# Designing a nanobody against the UPF0235 protein OMAG_001070

The target was OMAG_001070, a UPF0235 protein from Candidatus Omnitrophota, or possibly one domain of it.

Target sequence: MRIEIKVIPKSSRVLVSEENGILKVYVRDAPDKGKANKSVIELIAEKYNVSKNKVKIIRGETSRNKILEIEL

The binder was a 125-residue nanobody, with binding loops CDR1, CDR2 and CDR3.

Starting design: QVQLQESGGGLVQAGGSLRLSCAASGRTRSIQIMGWFRQAPGKEREFVAAISWIFGSTKYVDSVKGRFTISRDNSKNTVYLEMNSLKPEDTAVYYCGAEEFHNPDWDELEKYDYWGQGTQVTVSS

Folding the sequences together gives this model.
Amino acid sequence: MRIEIKVIPKSSRVLVSEENGILKVYVRDAPDKGKANKSVIELIAEKYNVSKNKVKIIRGETSRNKILEIEL
Amino acid sequence: QVQLQESGGGLVQAGGSLRLSCAASGRTRSIQIMGWFRQAPGKEREFVAAISWIFGSTKYVDSVKGRFTISRDNSKNTVYLEMNSLKPEDTAVYYCGAEEFHNPDWDELEKYDYWGQGTQVTVSS
């Protein structure tokens, strides 16, 4: 299954929130894409109760707007 | 892989109430968004309401806000549309849709992967 998300870097909060139909993923990391992306994968894996290797960024690797694939 | 079955339609007087149900079966774990659309005679299918399966957030078309309520029962894989203060303009075939892709475009008919057969709602004046 796939999800479209918006990454909010440099956040004091760390969570996944649905706001006006948009999945927002708040991470503490700076917008260094490698560090933020790792935190995103970890949060999504936890939220969907899957192992981290089941979560992949398939579009928007360097963008705040991403499409992830989650293998159930 | 997902099958949807609507029920609860019928004939009701203006000002009345109906509750629609949409039961999902098959590969229901993949469902992210469920929605209600309606189609009046000679018109295109239009968005009514949608709900996020996991998060429970809702979206409504402006014309039904305050009158219609979408809800879900995850244990029964069922979405409901409670329709109150019905008007003749609400007369339509109501369709349940399901979407496997979570994106912000819940009101876009082409984003939905599965559809039910529809249930007729008729509101007399």

Numbering runs sequentially along each chain and follows no antibody scheme. The site on the target spanned the strand from Met1 to Glu4, the stretch from Val16 to Leu23, helix residues Lys47 and Tyr48, and nearby Ile67 and Leu72.

All structures and binding outcomes here were predicted by computer, and none was measured. Each round changed the best design so far, called the incumbent, and was judged against it.

## 1. Arg29 to Trp

Put simply, changing Arg29 to Trp was predicted to make the binder stick less tightly. In CDR1, Arg29 had rested against the target's Leu72, whereas the variant could not be placed reliably. A rigid indole may have fitted less well than arginine's flexible chain.

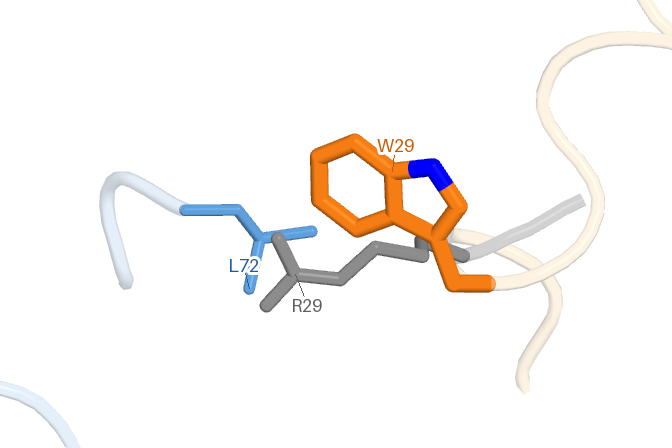
Arg29 to Trp, laid onto the earlier pose near target Leu72, with the old side chain gray, the new one orange and target residues blue. Each close-up shows one of several predicted models, with close polar atoms joined by dashes; the text counts only contacts that most of the models share.

## 2. Arg29 to Tyr

The predicted effect of Arg29 to Tyr on binding, judged against the incumbent, was a reduction. Again the binder's position became uncertain. A smaller ring apparently could not replace arginine beside the target's Leu72 either.

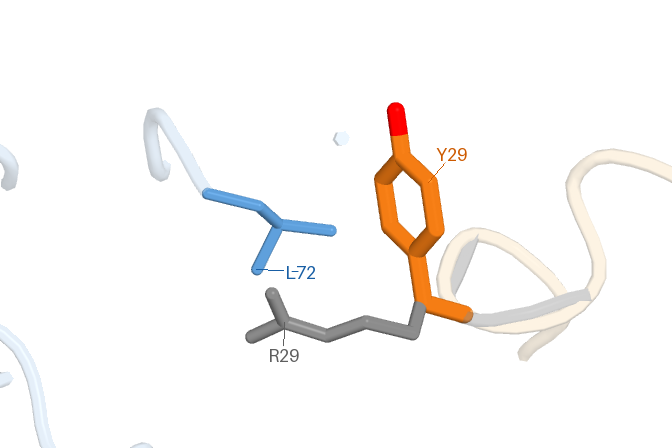
Arg29 to Tyr, laid onto the earlier pose near target Leu72.

## 3. Ser52 to Gly and Asn103 to Pro

Versus the incumbent, the variant with Ser52 to Gly and Asn103 to Pro was predicted to be the weaker binder. Ser52 in CDR2 had hydrogen-bonded to the target's Glu18, and Asn103 in CDR3 had touched its Glu4. No dependable arrangement emerged for the variant. Glycine lacks the hydroxyl and proline constrains the backbone, so either could have been responsible.

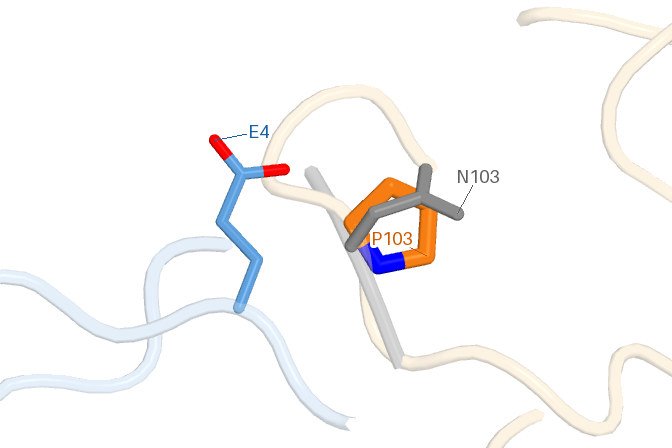
Asn103 to Pro, with target Glu4.

## 4. Ile54 to Trp and His102 to Gln

The complex bearing Ile54 to Trp and His102 to Gln was modelled as looser than the incumbent's. Ile54 in CDR2 had leaned on the target's Tyr48. His102 in CDR3 had paired its backbone with the target's Arg2 and Glu4, nestled against Ile3, Glu18 and Leu23, and hydrogen-bonded to Glu18. The variant's placement was unresolved, perhaps through losing this well-connected ring, though the bulky tryptophan could also have interfered.

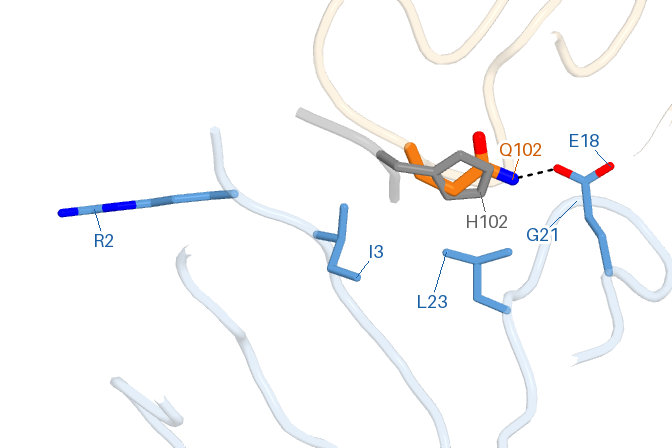
His102 to Gln, with target Arg2, Ile3, Glu18, Gly21 and Leu23.

## 5. Ile54 to Tyr

When the binder carried Ile54 to Tyr, its predicted affinity rose. Tyr54 kept isoleucine's contact with the target's Tyr48 and also reached Met1, plausibly because its ring offered a longer, broader surface. Nearby, binder Phe55 gained contact with Tyr48, and binder Ser57 formed a backbone hydrogen bond to the target's Glu18. This variant became the incumbent.

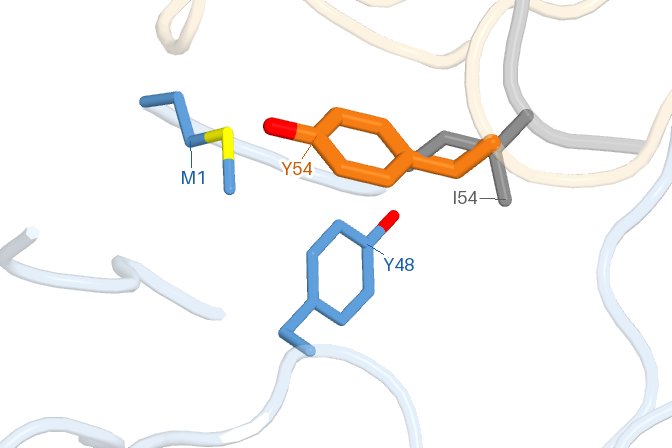
Ile54 to Tyr, with target Met1 and Tyr48.

## 6. Ser30 to Asp and Tyr54 to Leu

Changing Ser30 to Asp and Tyr54 to Leu made the modelled binder hold less tightly. Position 30 in CDR1 only grazed the target's Met1 and Leu72, before and after. Leu54 retained Tyr48 but lost Met1. The new contacts of binder Phe55 and Ser57 also vanished, as did a hydrogen bond from binder Gln32 to Tyr48. This reversal pointed toward the missing ring, although Asp30 was not tested separately.

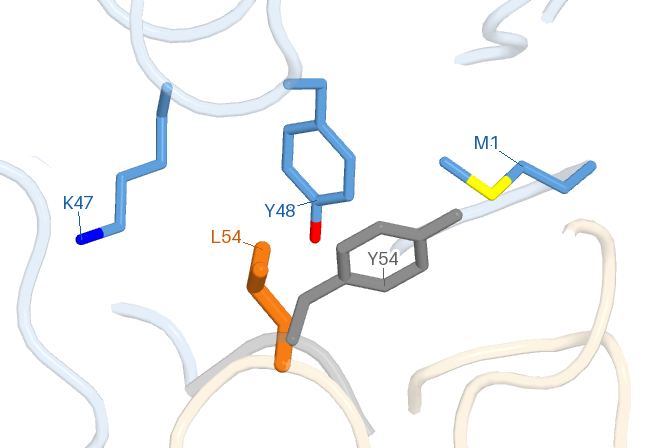
Tyr54 to Leu, with target Met1, Lys47 and Tyr48.

## 7. Phe55 to Asp

Judged against the incumbent, Phe55 to Asp brought a large reduction in predicted binding. This CDR2 ring had lain among the target's Val16, Glu18, Leu23, Lys47 and Tyr48, and without it the binder had no well-defined position. Aspartate probably left that largely hydrophobic patch uncovered while bringing a negative charge close to Glu18.

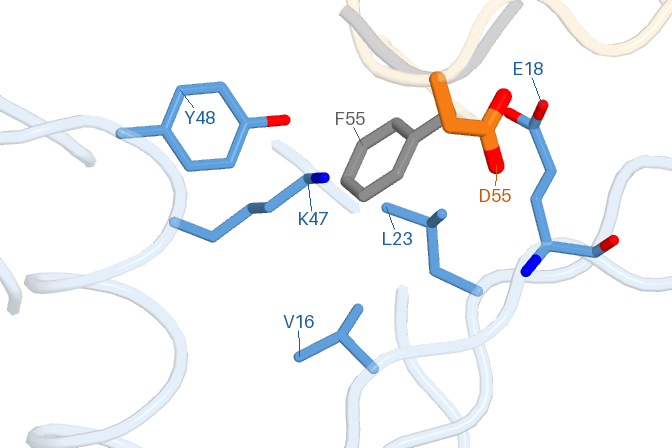
Phe55 to Asp, laid onto the earlier pose among target Val16, Glu18, Leu23, Lys47 and Tyr48.

## 8. Arg29 to Tyr with Tyr54 present

Versus the incumbent, which now carried Tyr54, the Arg29 to Tyr variant was probably the weaker binder, by prediction. This time Tyr29 lay against the target's Leu72 just as arginine had, so the contacts did not explain the decline. Arginine's charge or flexibility may have mattered.

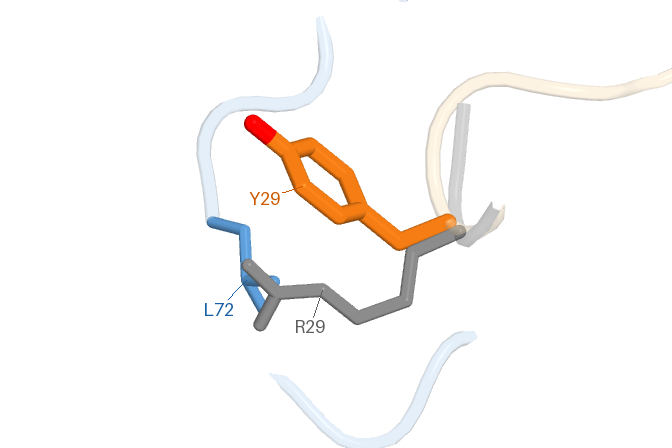
Arg29 to Tyr, with target Leu72.

## 9. Phe55 to Leu and Pro104 to Lys

The complex with Phe55 to Leu and Pro104 to Lys was expected to be far looser than the incumbent's. Phe55 had covered the patch around the target's Val16 and Leu23, while Pro104 in CDR3 had met its Ile22. The variant could not be located with any certainty. Leucine may have been hydrophobic enough but too small, though Lys104 confounded that reading.

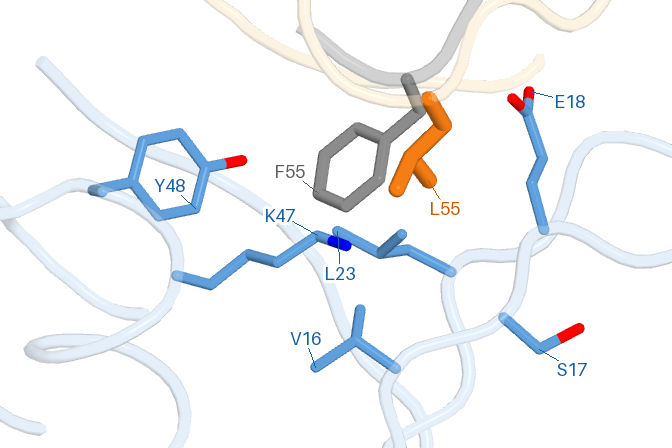
Phe55 to Leu, with target Val16, Glu18, Leu23, Lys47 and Tyr48.

## 10. Ser52 to Arg and His102 to Trp

With Ser52 to Arg and His102 to Trp, computed affinity fell sharply. Both original residues had hydrogen-bonded to the target's Glu18, and the variant yielded no trustworthy complex. Arginine can pair with glutamate in principle, but these much larger side chains may have overcrowded its surroundings.

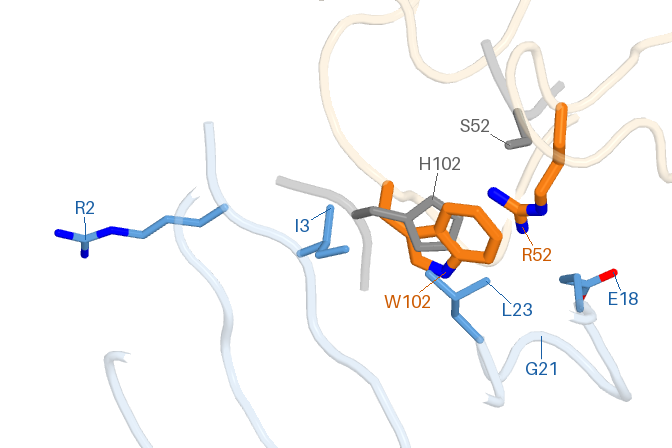
His102 to Trp and Ser52 to Arg, with target Arg2, Ile3, Glu18, Gly21 and Leu23.

## 11. Phe55 to Tyr and Gly56 to Thr

Put simply, Phe55 to Tyr with Gly56 to Thr was predicted to make the binder stick far more tightly. Tyr55 preserved phenylalanine's contacts and added a hydrogen bond to the target's Tyr48. Gly56 had merely brushed the target's Glu18, whereas Thr56 made a backbone hydrogen bond to it. Binder Tyr54 lost Met1, suggesting that contact was dispensable. Either change could have driven the gain, and both were carried forward.

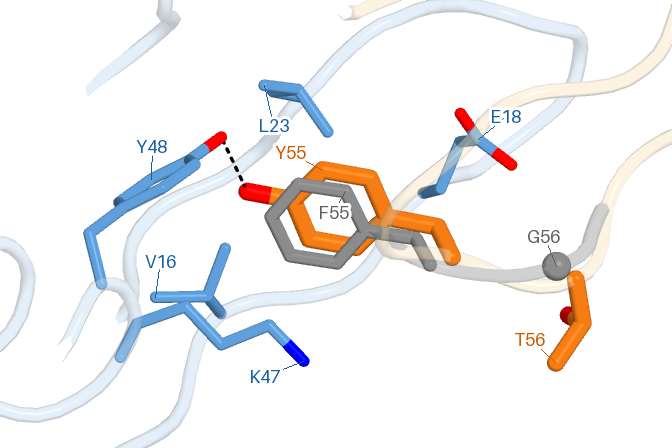
Phe55 to Tyr and Gly56 to Thr, with target Val16, Glu18, Leu23, Lys47 and Tyr48.

## 12. Gln32 to Leu and Pro104 to Gln

The computed effect of Gln32 to Leu with Pro104 to Gln was a large reduction in binding against the incumbent. Gln32 in CDR1 had touched the target's Met1 and Tyr48 and hydrogen-bonded to the latter, which leucine's side chain cannot do. Pro104 by now only skimmed the target's Glu4, Gly21 and Ile22. The variant's placement was too uncertain to show new contacts.

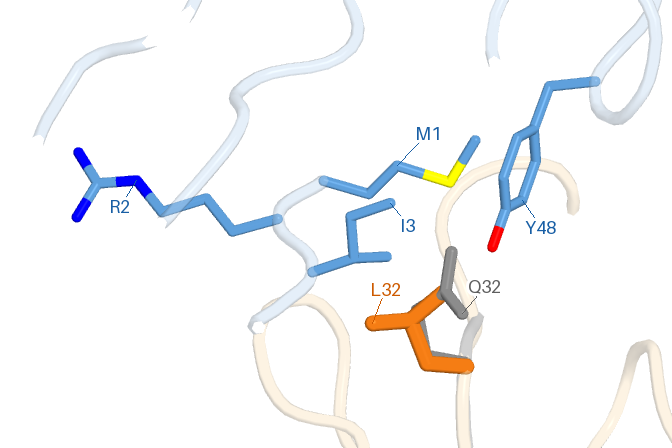
Gln32 to Leu, laid onto the earlier pose near target Met1, Arg2, Ile3 and Tyr48.

## 13. Pro104 to Gln and Glu108 to Arg

Versus the incumbent, the variant with Pro104 to Gln and Glu108 to Arg was predicted to be the stronger binder. Gln104 settled against the target's Ile22, which proline had only skimmed. Position 108 in CDR3 made no lasting contact in either form. Binder Ser57 gained a hydrogen bond to the target's Gly21 backbone, while binder Trp106 lost contact with Glu18.

Both changes were kept, their shares unknown. Since Gln104 was tolerated here, Leu32 became the likelier cause of the previous round's decline.

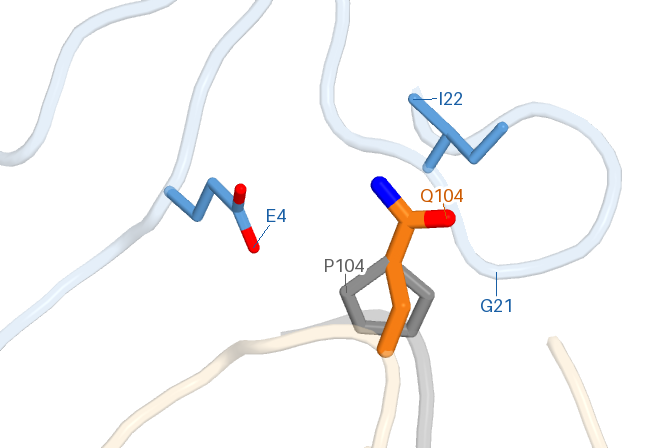
Pro104 to Gln, with target Glu4, Gly21 and Ile22.

## 14. Ser30 to Gly and Ser52 to Asn

The complex bearing Ser30 to Gly and Ser52 to Asn was modelled as much looser than the incumbent's. Ser30 had sat at the fringe near the target's Met1 and Leu72, while Ser52 had hydrogen-bonded to Glu18. No reliable arrangement was found. Asparagine may have had the wrong reach for that bond, or glycine may have loosened CDR1.

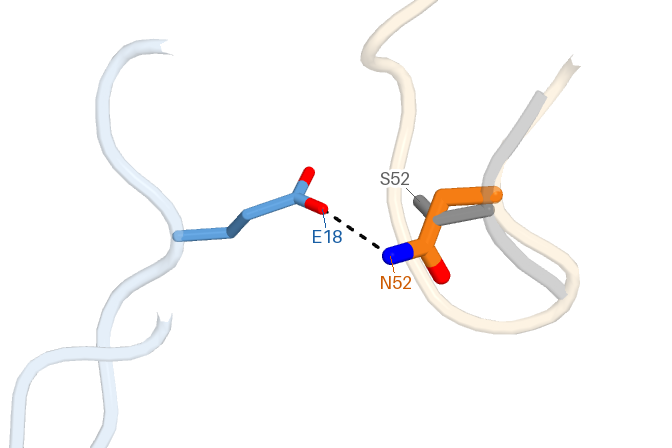
Ser52 to Asn, with target Glu18.

## 15. Glu99 to Leu and Leu109 to Pro

Once the binder carried Glu99 to Leu and Leu109 to Pro, its expected affinity rose. Neither CDR3 position touched the target consistently, before or after. However, binder Asn103 regained contact with the target's Glu4, and binder Gln104 exchanged its Ile22 contact for a hydrogen bond to the Gly21 backbone. The effect was presumably indirect, through loop shape. Both changes entered the incumbent.

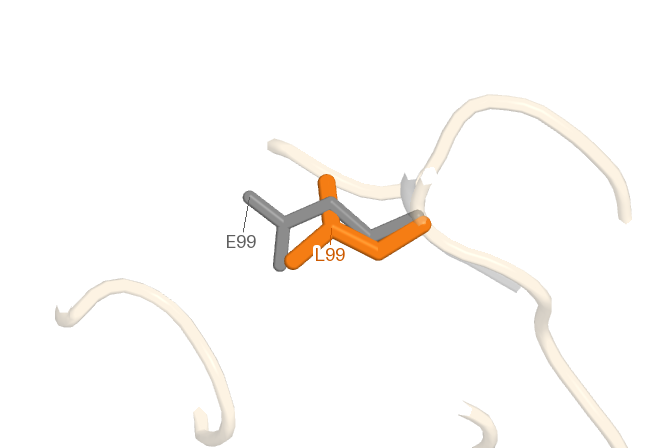
Glu99 to Leu, with no target residue close enough to draw.

## 16. Ser57 to Ala and Phe101 to Met

Changing Ser57 to Ala and Phe101 to Met was predicted to make the binder stick less tightly. Ala57 in CDR2 kept its backbone bond and contact with the target's Glu18 but, lacking a hydroxyl, lost the side-chain bonds to Glu18 and the Gly21 backbone. Met101 in CDR3 still met the target's Arg2 and Ile67 but lost Ile3. Either loss could have mattered, and binder Tyr54 regaining Met1 did not compensate.

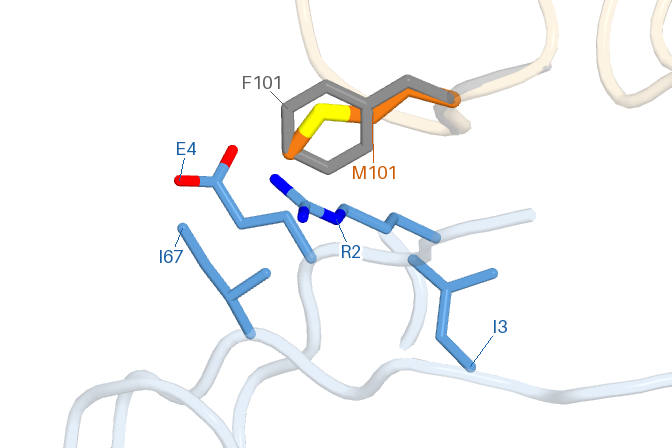
Phe101 to Met, with target Arg2, Ile3, Glu4 and Ile67.

## 17. Tyr55 to Lys and His102 to Tyr

Against the incumbent, the predicted effect of Tyr55 to Lys with His102 to Tyr was a large reduction in binding. Lys55 gave up tyrosine's hydrophobic patch and hydrogen bond, scarcely reaching the target's Glu18. Binder Gln32 and Tyr54 both left the target's Tyr48, the former gaining Ile3 and the latter Glu18 and Leu23. Tyr102 kept histidine's contacts, added the target's Gly21 and Ile22, and hydrogen-bonded to the Gly21 backbone. Losing the ring at 55 therefore seemed the likelier cause, though it was not isolated.

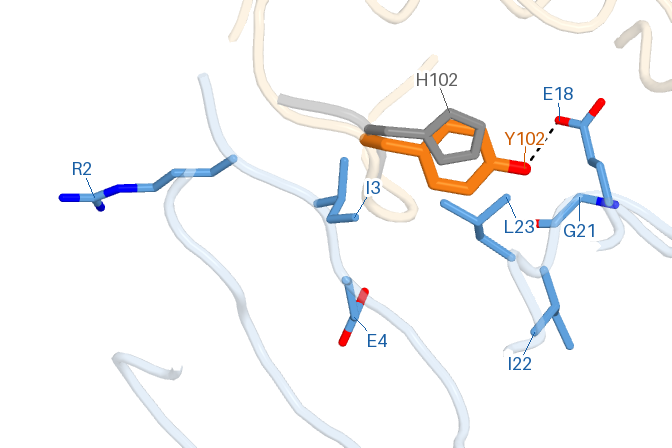
His102 to Tyr, with target Arg2, Ile3, Glu4, Glu18, Gly21, Ile22 and Leu23.

## What this target wants from a binder

The best design came from round 15. It carried Tyr54, Tyr55, Thr56, Leu99, Gln104, Arg108 and Pro109, and was predicted to bind far better than the start, with a confidently modelled interface.

Final design: QVQLQESGGGLVQAGGSLRLSCAASGRTRSIQIMGWFRQAPGKEREFVAAISWYYTSTKYVDSVKGRFTISRDNSKNTVYLEMNSLKPEDTAVYYCGALEFHNQDWDRPEKYDYWGQGTQVTVSS

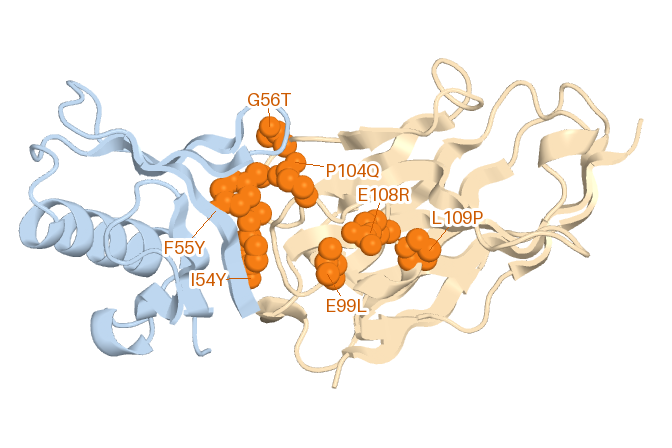
The whole final complex, with the target pale blue, the binder pale orange and side chains differing from the start as orange spheres.

The predictions favored aromatic rings in CDR2: tyrosine at 54 against the target's Tyr48, and tyrosine at 55 covering Val16 and Leu23 while hydrogen-bonding to Tyr48. Around the target's Glu18 they favored small hydroxyl-bearing residues, namely Ser52, Ser57 and Thr56, the last bonding through its backbone.

In CDR3, the favored arrangement paired the backbone of Glu100 and His102 with the target's first strand, with Phe101 against Ile3 and Ile67, the His102 ring beside Glu18, and Gln104 bonded to Gly21. In CDR1, it kept polar Gln32 and Arg29, which in the final model hydrogen-bonded to the target's Tyr48 and its backbone, respectively.

The predictions argued most directly against aspartate at 55 and aromatic rings at 29. Other nonaromatic residues at 55, leucine at 32 and replacements for Ser52, Ser57, Phe101 or His102 also fared poorly, but only in paired changes, so those warnings were less certain.